# Shaping a nanobody against 3-hydroxybutyryl-CoA dehydrogenase

How does a binder grip a surface where oily and charged side chains lie side by side? Burying leucines is favorable, but covering the glutamates between them strips away water that must be replaced by polar partners. That was the problem posed by a largely helical site on 3-hydroxybutyryl-CoA dehydrogenase from Geobacillus, whose sequence here may represent just one domain.

Target sequence: MAETIAVIGAGVMGSGIAQTAAMAGKTVHFYDVSETALQNGLASVEKSLRRFVKAGQLSEQEAEAALGRIRPATGSARRSFCASSLKPGI

Starting nanobody: QVQLQESGGGLVEAGGSLRLSCLGSGLFSTISRMGWFRQAPGKEREFVASIRLSFRTANYADSVKGRFTISRDNAKNTVYLQMSSLKPEDTAVYYCAGTSLSGRPVWGQGTQVTVSS

Computed backbone of the complex, before any changes:
């Protein structure tokens, strides 16, 4: 069963930690009080994963799986949409 | 602000093919995943297919796997749904949708697909 971790803060360090854990197969609850900071942090992770794909270090499927393991939340109890929110049940 | 416009719907015979297009405009760079949903009269809107724009990884509803293909055009803000081996059960209004990485959706107005037997 894959491990789950929490990352508090979507700045440069937090986004890097989230990416590394997700690439290692961990589910990451990725928190920030700012929706904008979360969006920016996730965008930087997506860009970094795309570079890994272009360099041949990840497949497209591996990058999608890694990104999907990152579950963003703003620190409220409100449910967040996942990166695959265009699927039933999101 | 992002706006999505579907096109390509119409009437087609069972066994036929049709290609839907979804053109995005506005702040399209904020959209990470796009997809298609459909709604038949008296039924709930259901997921059809989606694609991650940057990775091109696709997901499909079981009912359309092997018959429908989602793709994107990098040169245009456009996503396509190629529908093949169409059945009367595929008759619905098809909606394009897009989401940011934080999961905020935007919807198009819909395009009618009618599959006659």

Every structure and binding effect described here was computed, and none was measured. Numbering runs sequentially along each chain, without an antibody scheme.

At the start, the nanobody's CDR2 lay against the target's helices around Glu46 and Glu64, CDR3 reached Glu35, Gln39 and Leu42, and framework phenylalanines covered the target's Leu86. Each mutant was compared with the parent, meaning the best design up to that point. All changes were made in the nanobody.

## 1. Ser50→Pro and Ser102→Arg

Ser50 in CDR2 grazed the target's Leu86, and Ser102 in CDR3 hydrogen-bonded to its Glu35 and Gln39. Replacing both was predicted to be deleterious. No reliable pose emerged, so the cause stayed open, although proline may have distorted the backbone at the base of CDR2.

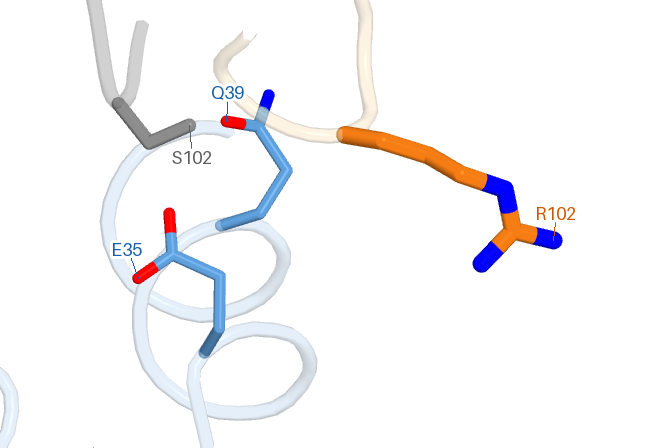
Ser102→Arg laid onto the parent's pose near Glu35 and Gln39, with the old side chain gray, the new one orange and target residues blue. Dashes in these pictures mark polar contacts in a single prediction; the text counts only contacts that most of the models share.

## 2. Gly35→Arg and Phe55→Arg

Gly35 in CDR1 lay at the edge of the target's Leu86. Phe55 in CDR2 nestled among target residues Glu46, Leu49, Arg50, Ala63, Glu64 and Leu67. This mutant was predicted to bind more weakly and could not be placed with confidence. Plausibly, charge was a poor substitute for a ring between leucines, or arginine was too large for the glycine's place.

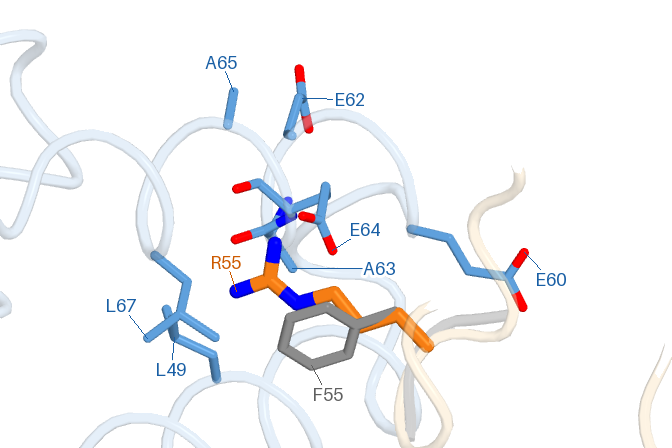
Phe55→Arg laid onto the parent's pose, with target residues including Leu49, Glu64 and Leu67.

## 3. Thr30→Leu, Phe55→Trp and Thr99→Arg

Thr30 in CDR1 had no lasting contact, Phe55 filled its helical pocket, and Thr99 in CDR3 rested on the target's Leu86. Predicted binding was reduced. With three changes and an uncertain pose, none could be singled out.

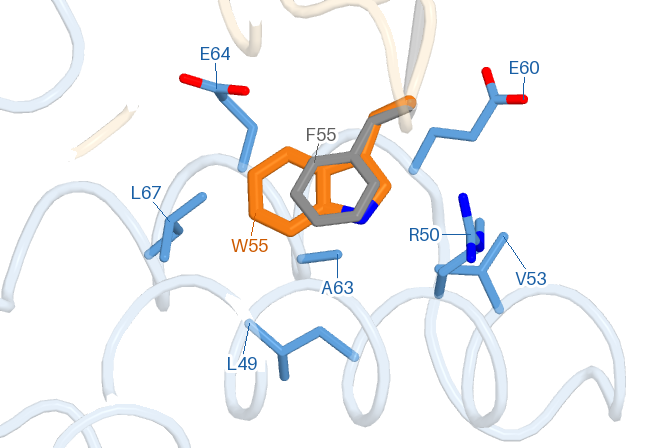
Phe55→Trp laid onto the parent's pose, with target residues including Leu49, Arg50 and Glu64.

## 4. Phe55→Leu and Ser100→Asp

Phe55 again gave up its ring, while Ser100 in CDR3, which only brushed the target's Gln39, became acidic. The mutant was inferior by the score and had no dependable pose. Leucine may have underfilled the pocket, or aspartate may have been unwelcome near an acidic surface.

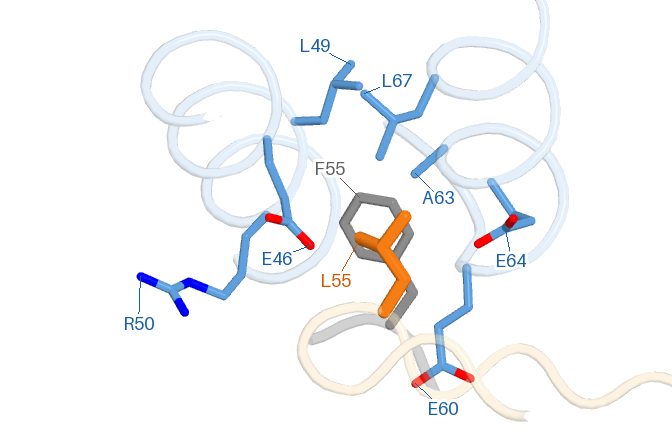
Phe55→Leu laid onto the parent's pose, with target residues including Glu46, Leu49 and Leu67.

## 5. Thr57→Val, Thr99→Glu and Ser102→Val

Thr57 in CDR2 lay against the target's Glu60 and Glu64, hydrogen-bonding to the latter. Thr99 touched Leu86, and Ser102 bonded to Glu35 and Gln39. This mutant was predicted to bind far more tightly and became the parent.

The pose shifted, and the nanobody's Ser32 lost its hydrogen bond to Glu46. Val57 still leaned on both glutamates, Glu99 had no stable partner, and Val102 packed against the target's Glu35, Leu38, Gln39 and Pro72. Nonpolar burial may have outweighed the lost hydrogen bonds, but the three changes shared the credit.

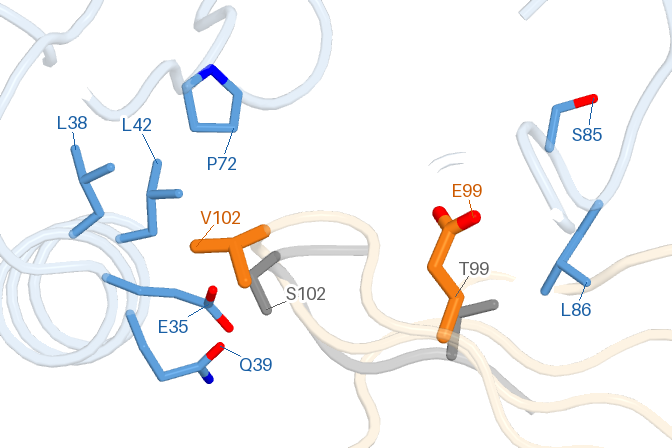
Ser102→Val and Thr99→Glu, with target residues including Leu38, Gln39, Pro72 and Leu86.

## 6. Gly103→Pro

Gly103 in CDR3 made no persistent contact with the target. Proline here was predicted to be beneficial and was carried forward.

Its ring met the target's Cys82, Ala83 and Ser84. Elsewhere, the nanobody's Arg33 reached Lys87, Ala97 met Leu86, and Ser50 hydrogen-bonded to the Leu86 backbone. Proline probably stiffened the loop while adding contact surface.

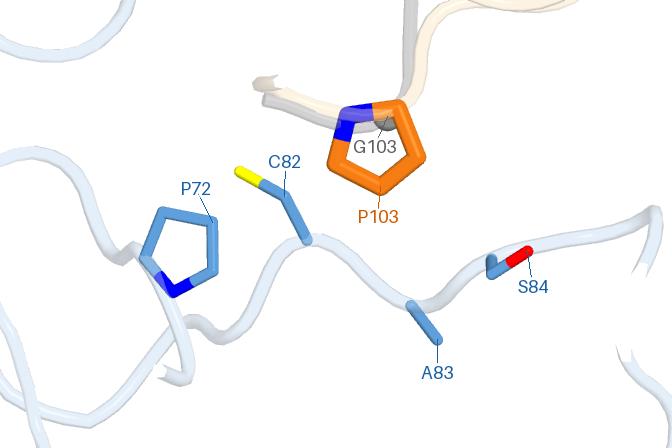
Gly103→Pro with the target's Pro72, Cys82, Ala83 and Ser84.

## 7. Glu99→Arg

In this parent, Glu99 hydrogen-bonded to the target's Ser84 and the backbone of Ser85, and packed against Ser84 and Leu86. Reversing its charge greatly reduced predicted binding.

Arg99 found no steady partner, and the nanobody's Arg33 lost contact with Leu86 and Lys87. Arginine cannot accept hydrogen bonds as a carboxylate does, and another positive charge near Arg33 may have unsettled this region.

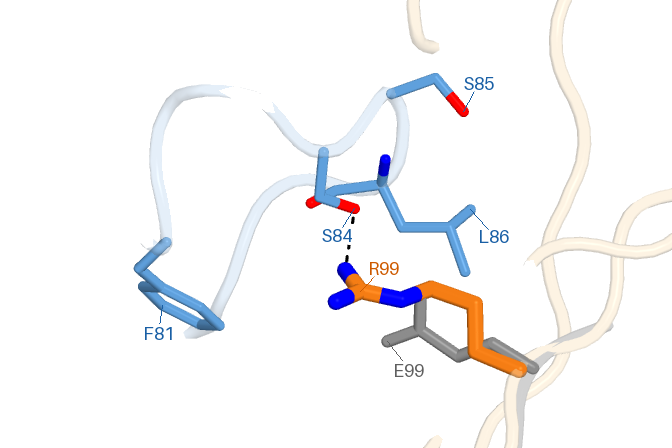
Glu99→Arg with the target's Phe81, Ser84, Ser85 and Leu86.

## 8. Thr30→Leu, Phe55→Trp and Glu99→Arg

Thr30 was still free of the target, Phe55 occupied its pocket, and Glu99 held the target's Ser84 to Leu86 stretch. The combination was far inferior by the score, with no trustworthy pose. Arg99, damaging alone, could have accounted for this without either companion.

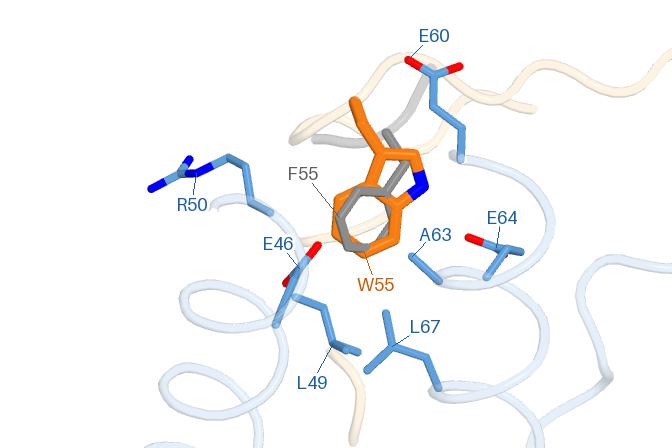
Phe55→Trp with target residues including Glu46, Leu49, Glu64 and Leu67.

## 9. Phe55→Trp, Ala58→Thr and Glu99→Arg

The same changes at the pocket residue Phe55 and the hydrogen-bonding Glu99 were joined by one at Ala58, a CDR2 residue with no regular contact. The mutant was predicted to bind much more weakly.

In a shifted pose, Trp55 kept the phenylalanine's contacts, added the target's Glu60 and hydrogen-bonded to Glu64. Thr58 stayed clear. Arg99 lay against Phe81, Ser85 and Leu86 without hydrogen bonds, and Ser50 lost its bond to the Leu86 backbone. Arg99 was again the likeliest culprit.

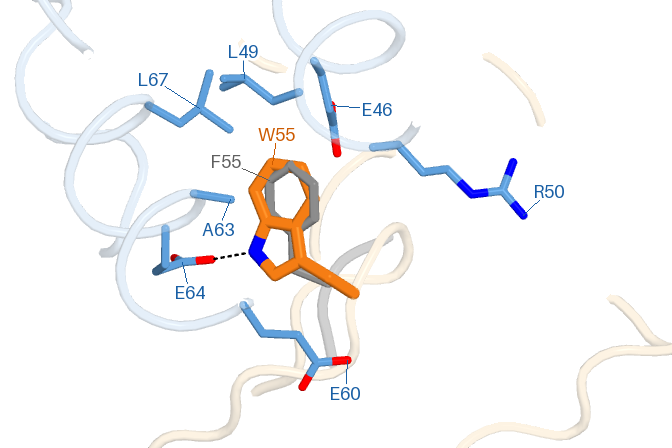
Phe55→Trp with target residues including Leu49, Glu60, Glu64 and Leu67.

## 10. Ser54→Arg

Ser54 in CDR2 sat against the target's Glu46 and hydrogen-bonded to it. With arginine there, predicted binding was reduced.

Arg54 formed a salt bridge with Glu46 but also came close to the target's Arg50. The pose moved, costing contacts with Lys87 and the Leu86 backbone. Repulsion and extra bulk apparently outweighed the new ion pair.

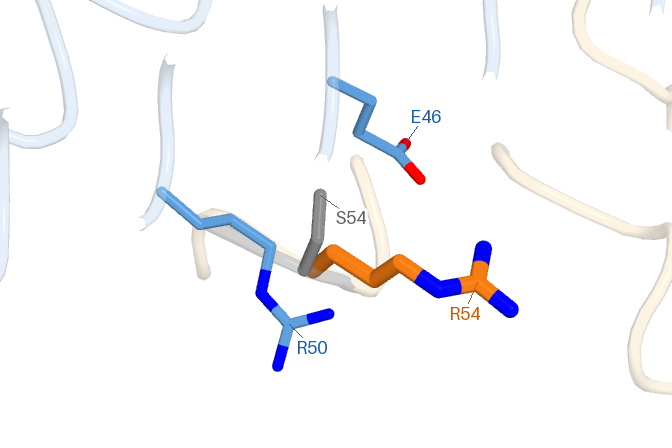
Ser54→Arg with the target's Glu46 and Arg50.

## 11. Phe55→Trp and Arg56→Gly

Phe55 lay in its pocket, and its CDR2 neighbor Arg56 only skimmed the target's Glu60. This pair was predicted to bind more tightly and became the parent.

Trp55 again added Glu60 and a hydrogen bond to Glu64, while Gly56 made no steady contact. Ser32 regained its bond to Glu46, although CDR3 let go of the target's Cys82 and Ala97 left Leu86. An indole offers both a broad ring and an NH donor, which suits a pocket of leucines rimmed by glutamates. Glycine may also have eased the turn, and the two effects were not separated.

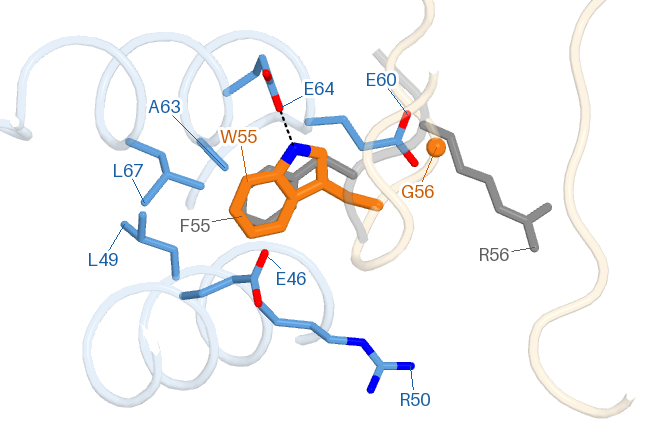
Phe55→Trp and Arg56→Gly, with target residues including Leu49, Glu60, Glu64 and Leu67.

## 12. Thr30→Leu

Thr30 now lightly touched the target's Gln39. The change was predicted to be neutral, and the parent was retained. Leucine made the same glancing contact, presumably too peripheral to matter.

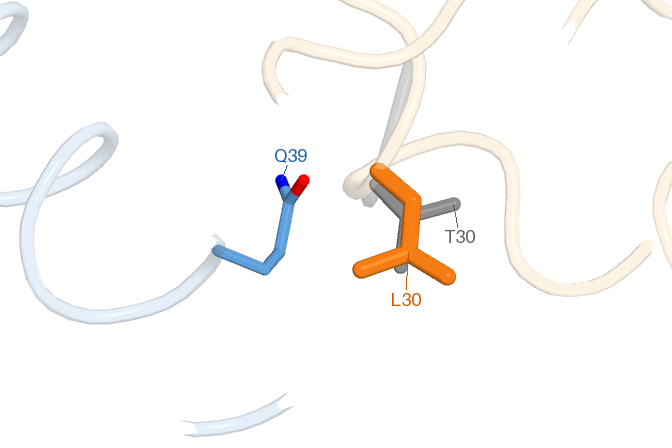
Thr30→Leu with the target's Gln39.

## 13. Asn59→Gln, Gly98→Asp and Glu99→Arg

Asn59 in CDR2 grazed the target's Lys87, while neither Gly98 nor Glu99 in CDR3 had a steady contact in this parent. Together the changes were predicted to be strongly deleterious.

None of the new side chains engaged the target. The pose shifted, and the nanobody's Arg33, Phe47 and Ser50 all came off Leu86. The damage therefore looked indirect, consistent with Arg99 disturbing this region, though Gln59 and Asp98 may have contributed.

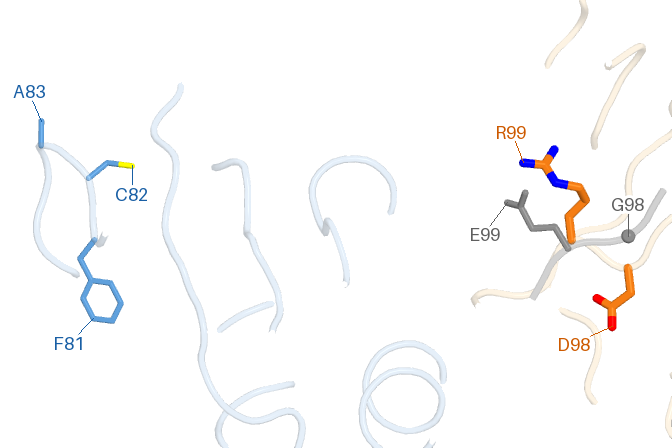
Glu99→Arg and Gly98→Asp with the target's Phe81, Cys82 and Ala83.

## 14. Ala58→Thr

Ala58 still had no lasting contact. Predicted binding was essentially unchanged, so the parent stayed. Thr58 also remained clear of the target, which probably explained the tolerance, even though Ser50 slipped off the target's Leu86.

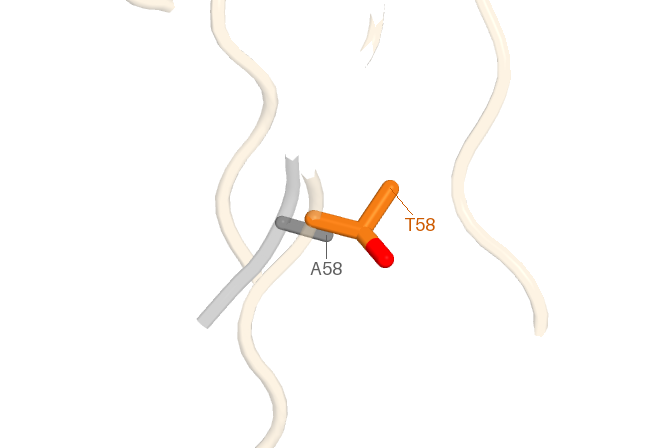
Ala58→Thr, with no target residue close enough to be drawn.

## 15. Ser54→Lys and Pro105→Ala

Ser54 hydrogen-bonded to the target's Glu46, and Pro105 in CDR3 made no steady contact. This mutant was far inferior by the score.

The nanobody adopted a different pose, with Lys54 off the target and Ala105 against the target's Val12. As with arginine, a long cation seemed a poor replacement for Ser54, but losing proline might also have loosened CDR3.

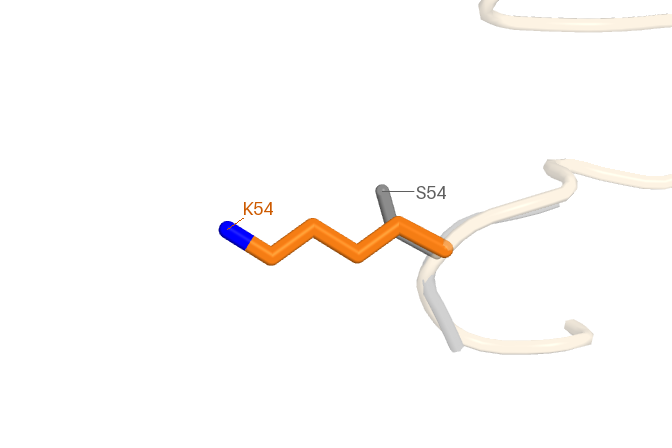
Ser54→Lys with the parent laid onto the new pose and no target residue close enough to be drawn.

## 16. Ser32→Trp and Arg104→Asn

Ser32 in CDR1 hydrogen-bonded to the target's Glu46, and Arg104 in CDR3 formed a salt bridge with its Glu35. Predicted binding was sharply reduced, and no convincing pose was found. Tryptophan may have crowded Glu46, and neutral asparagine could not replace an ion pair, so either change could have been responsible.

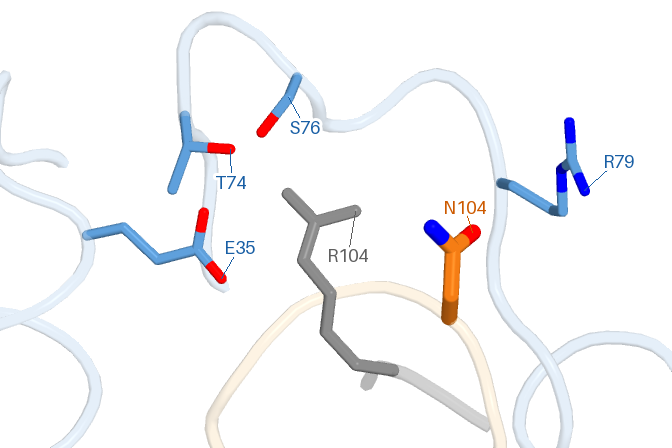
Arg104→Asn laid onto the parent's pose, with the target's Glu35, Thr74, Ser76 and Arg79.

## 17. Arg33→Asn, Ser100→Asn and Val102→Met

Arg33 in CDR1 rested on the target's Leu86, and Ser100 brushed Gln39. Val102 packed against Glu35, Leu38 and Gln39, with a backbone hydrogen bond to Gln39. The set was predicted to be neutral and was not kept.

Both asparagines preserved the old contacts. Met102 reached the target's Pro72 but lacked the backbone bond, and Pro103 regained Cys82. Gains and losses may have balanced.

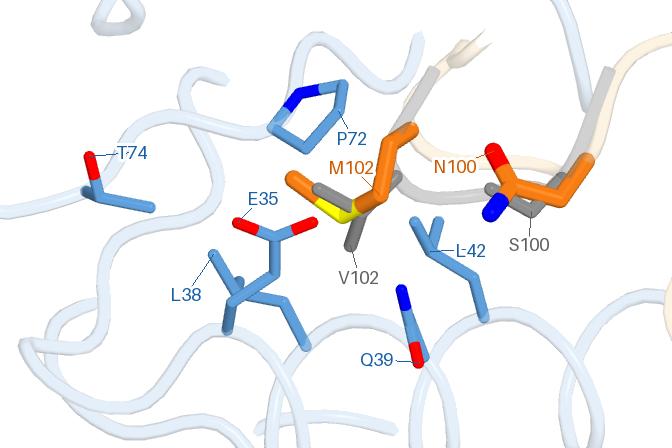
Val102→Met and Ser100→Asn, with target residues including Glu35, Leu38, Gln39 and Pro72.

## What the target wants from a binder

The best design was mutant 11, carrying Phe55→Trp, Arg56→Gly, Thr57→Val, Thr99→Glu, Ser102→Val and Gly103→Pro. It was predicted to bind far more tightly than the starting nanobody, with a confidently modelled interface.

Final nanobody: QVQLQESGGGLVEAGGSLRLSCLGSGLFSTISRMGWFRQAPGKEREFVASIRLSWGVANYADSVKGRFTISRDNAKNTVYLQMSSLKPEDTAVYYCAGESLVPRPVWGQGTQVTVSS

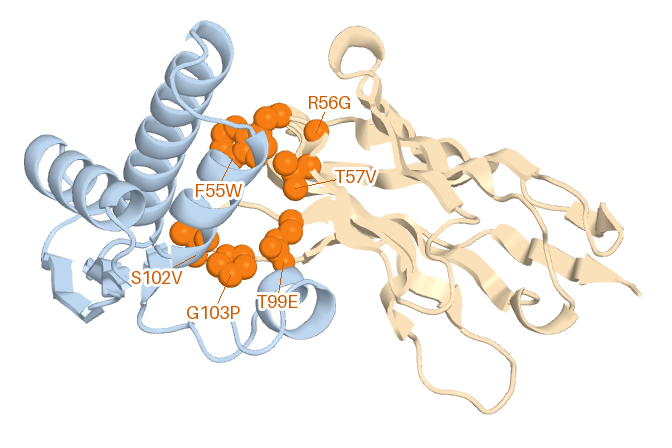
The final complex, with the target pale blue, the nanobody pale orange and side chains that differ from the start as orange spheres.

The predictions favored nonpolar packing bordered by well-placed polar partners. Nanobody position 55 suited a large aromatic against the target's Leu49, Ala63 and Leu67, with tryptophan also bonding to Glu64. Val57 packed alongside, and Val102 covered Leu38, where methionine also appeared acceptable. Leu101 against Leu42 and Leu67, and Phe37 and Phe47 against Leu86, completed the packing but were never varied.

Around these, the target's glutamates were met by small hydroxyls, Ser32 and Ser54 for Glu46, and by arginines, Arg52 for Glu64 and Arg104 for Glu35. Proline was preferred to glycine at 103 and glutamate to arginine at 99, although neither kept a steady contact in the final model. Positions 30 and 58 tolerated the changes tried.

Above all, the predictions argued against adding positive charge simply because the site is acidic. Arginine at 99, long cations at 54, and mutants that gave up the ring at 55 were all predicted to bind more weakly.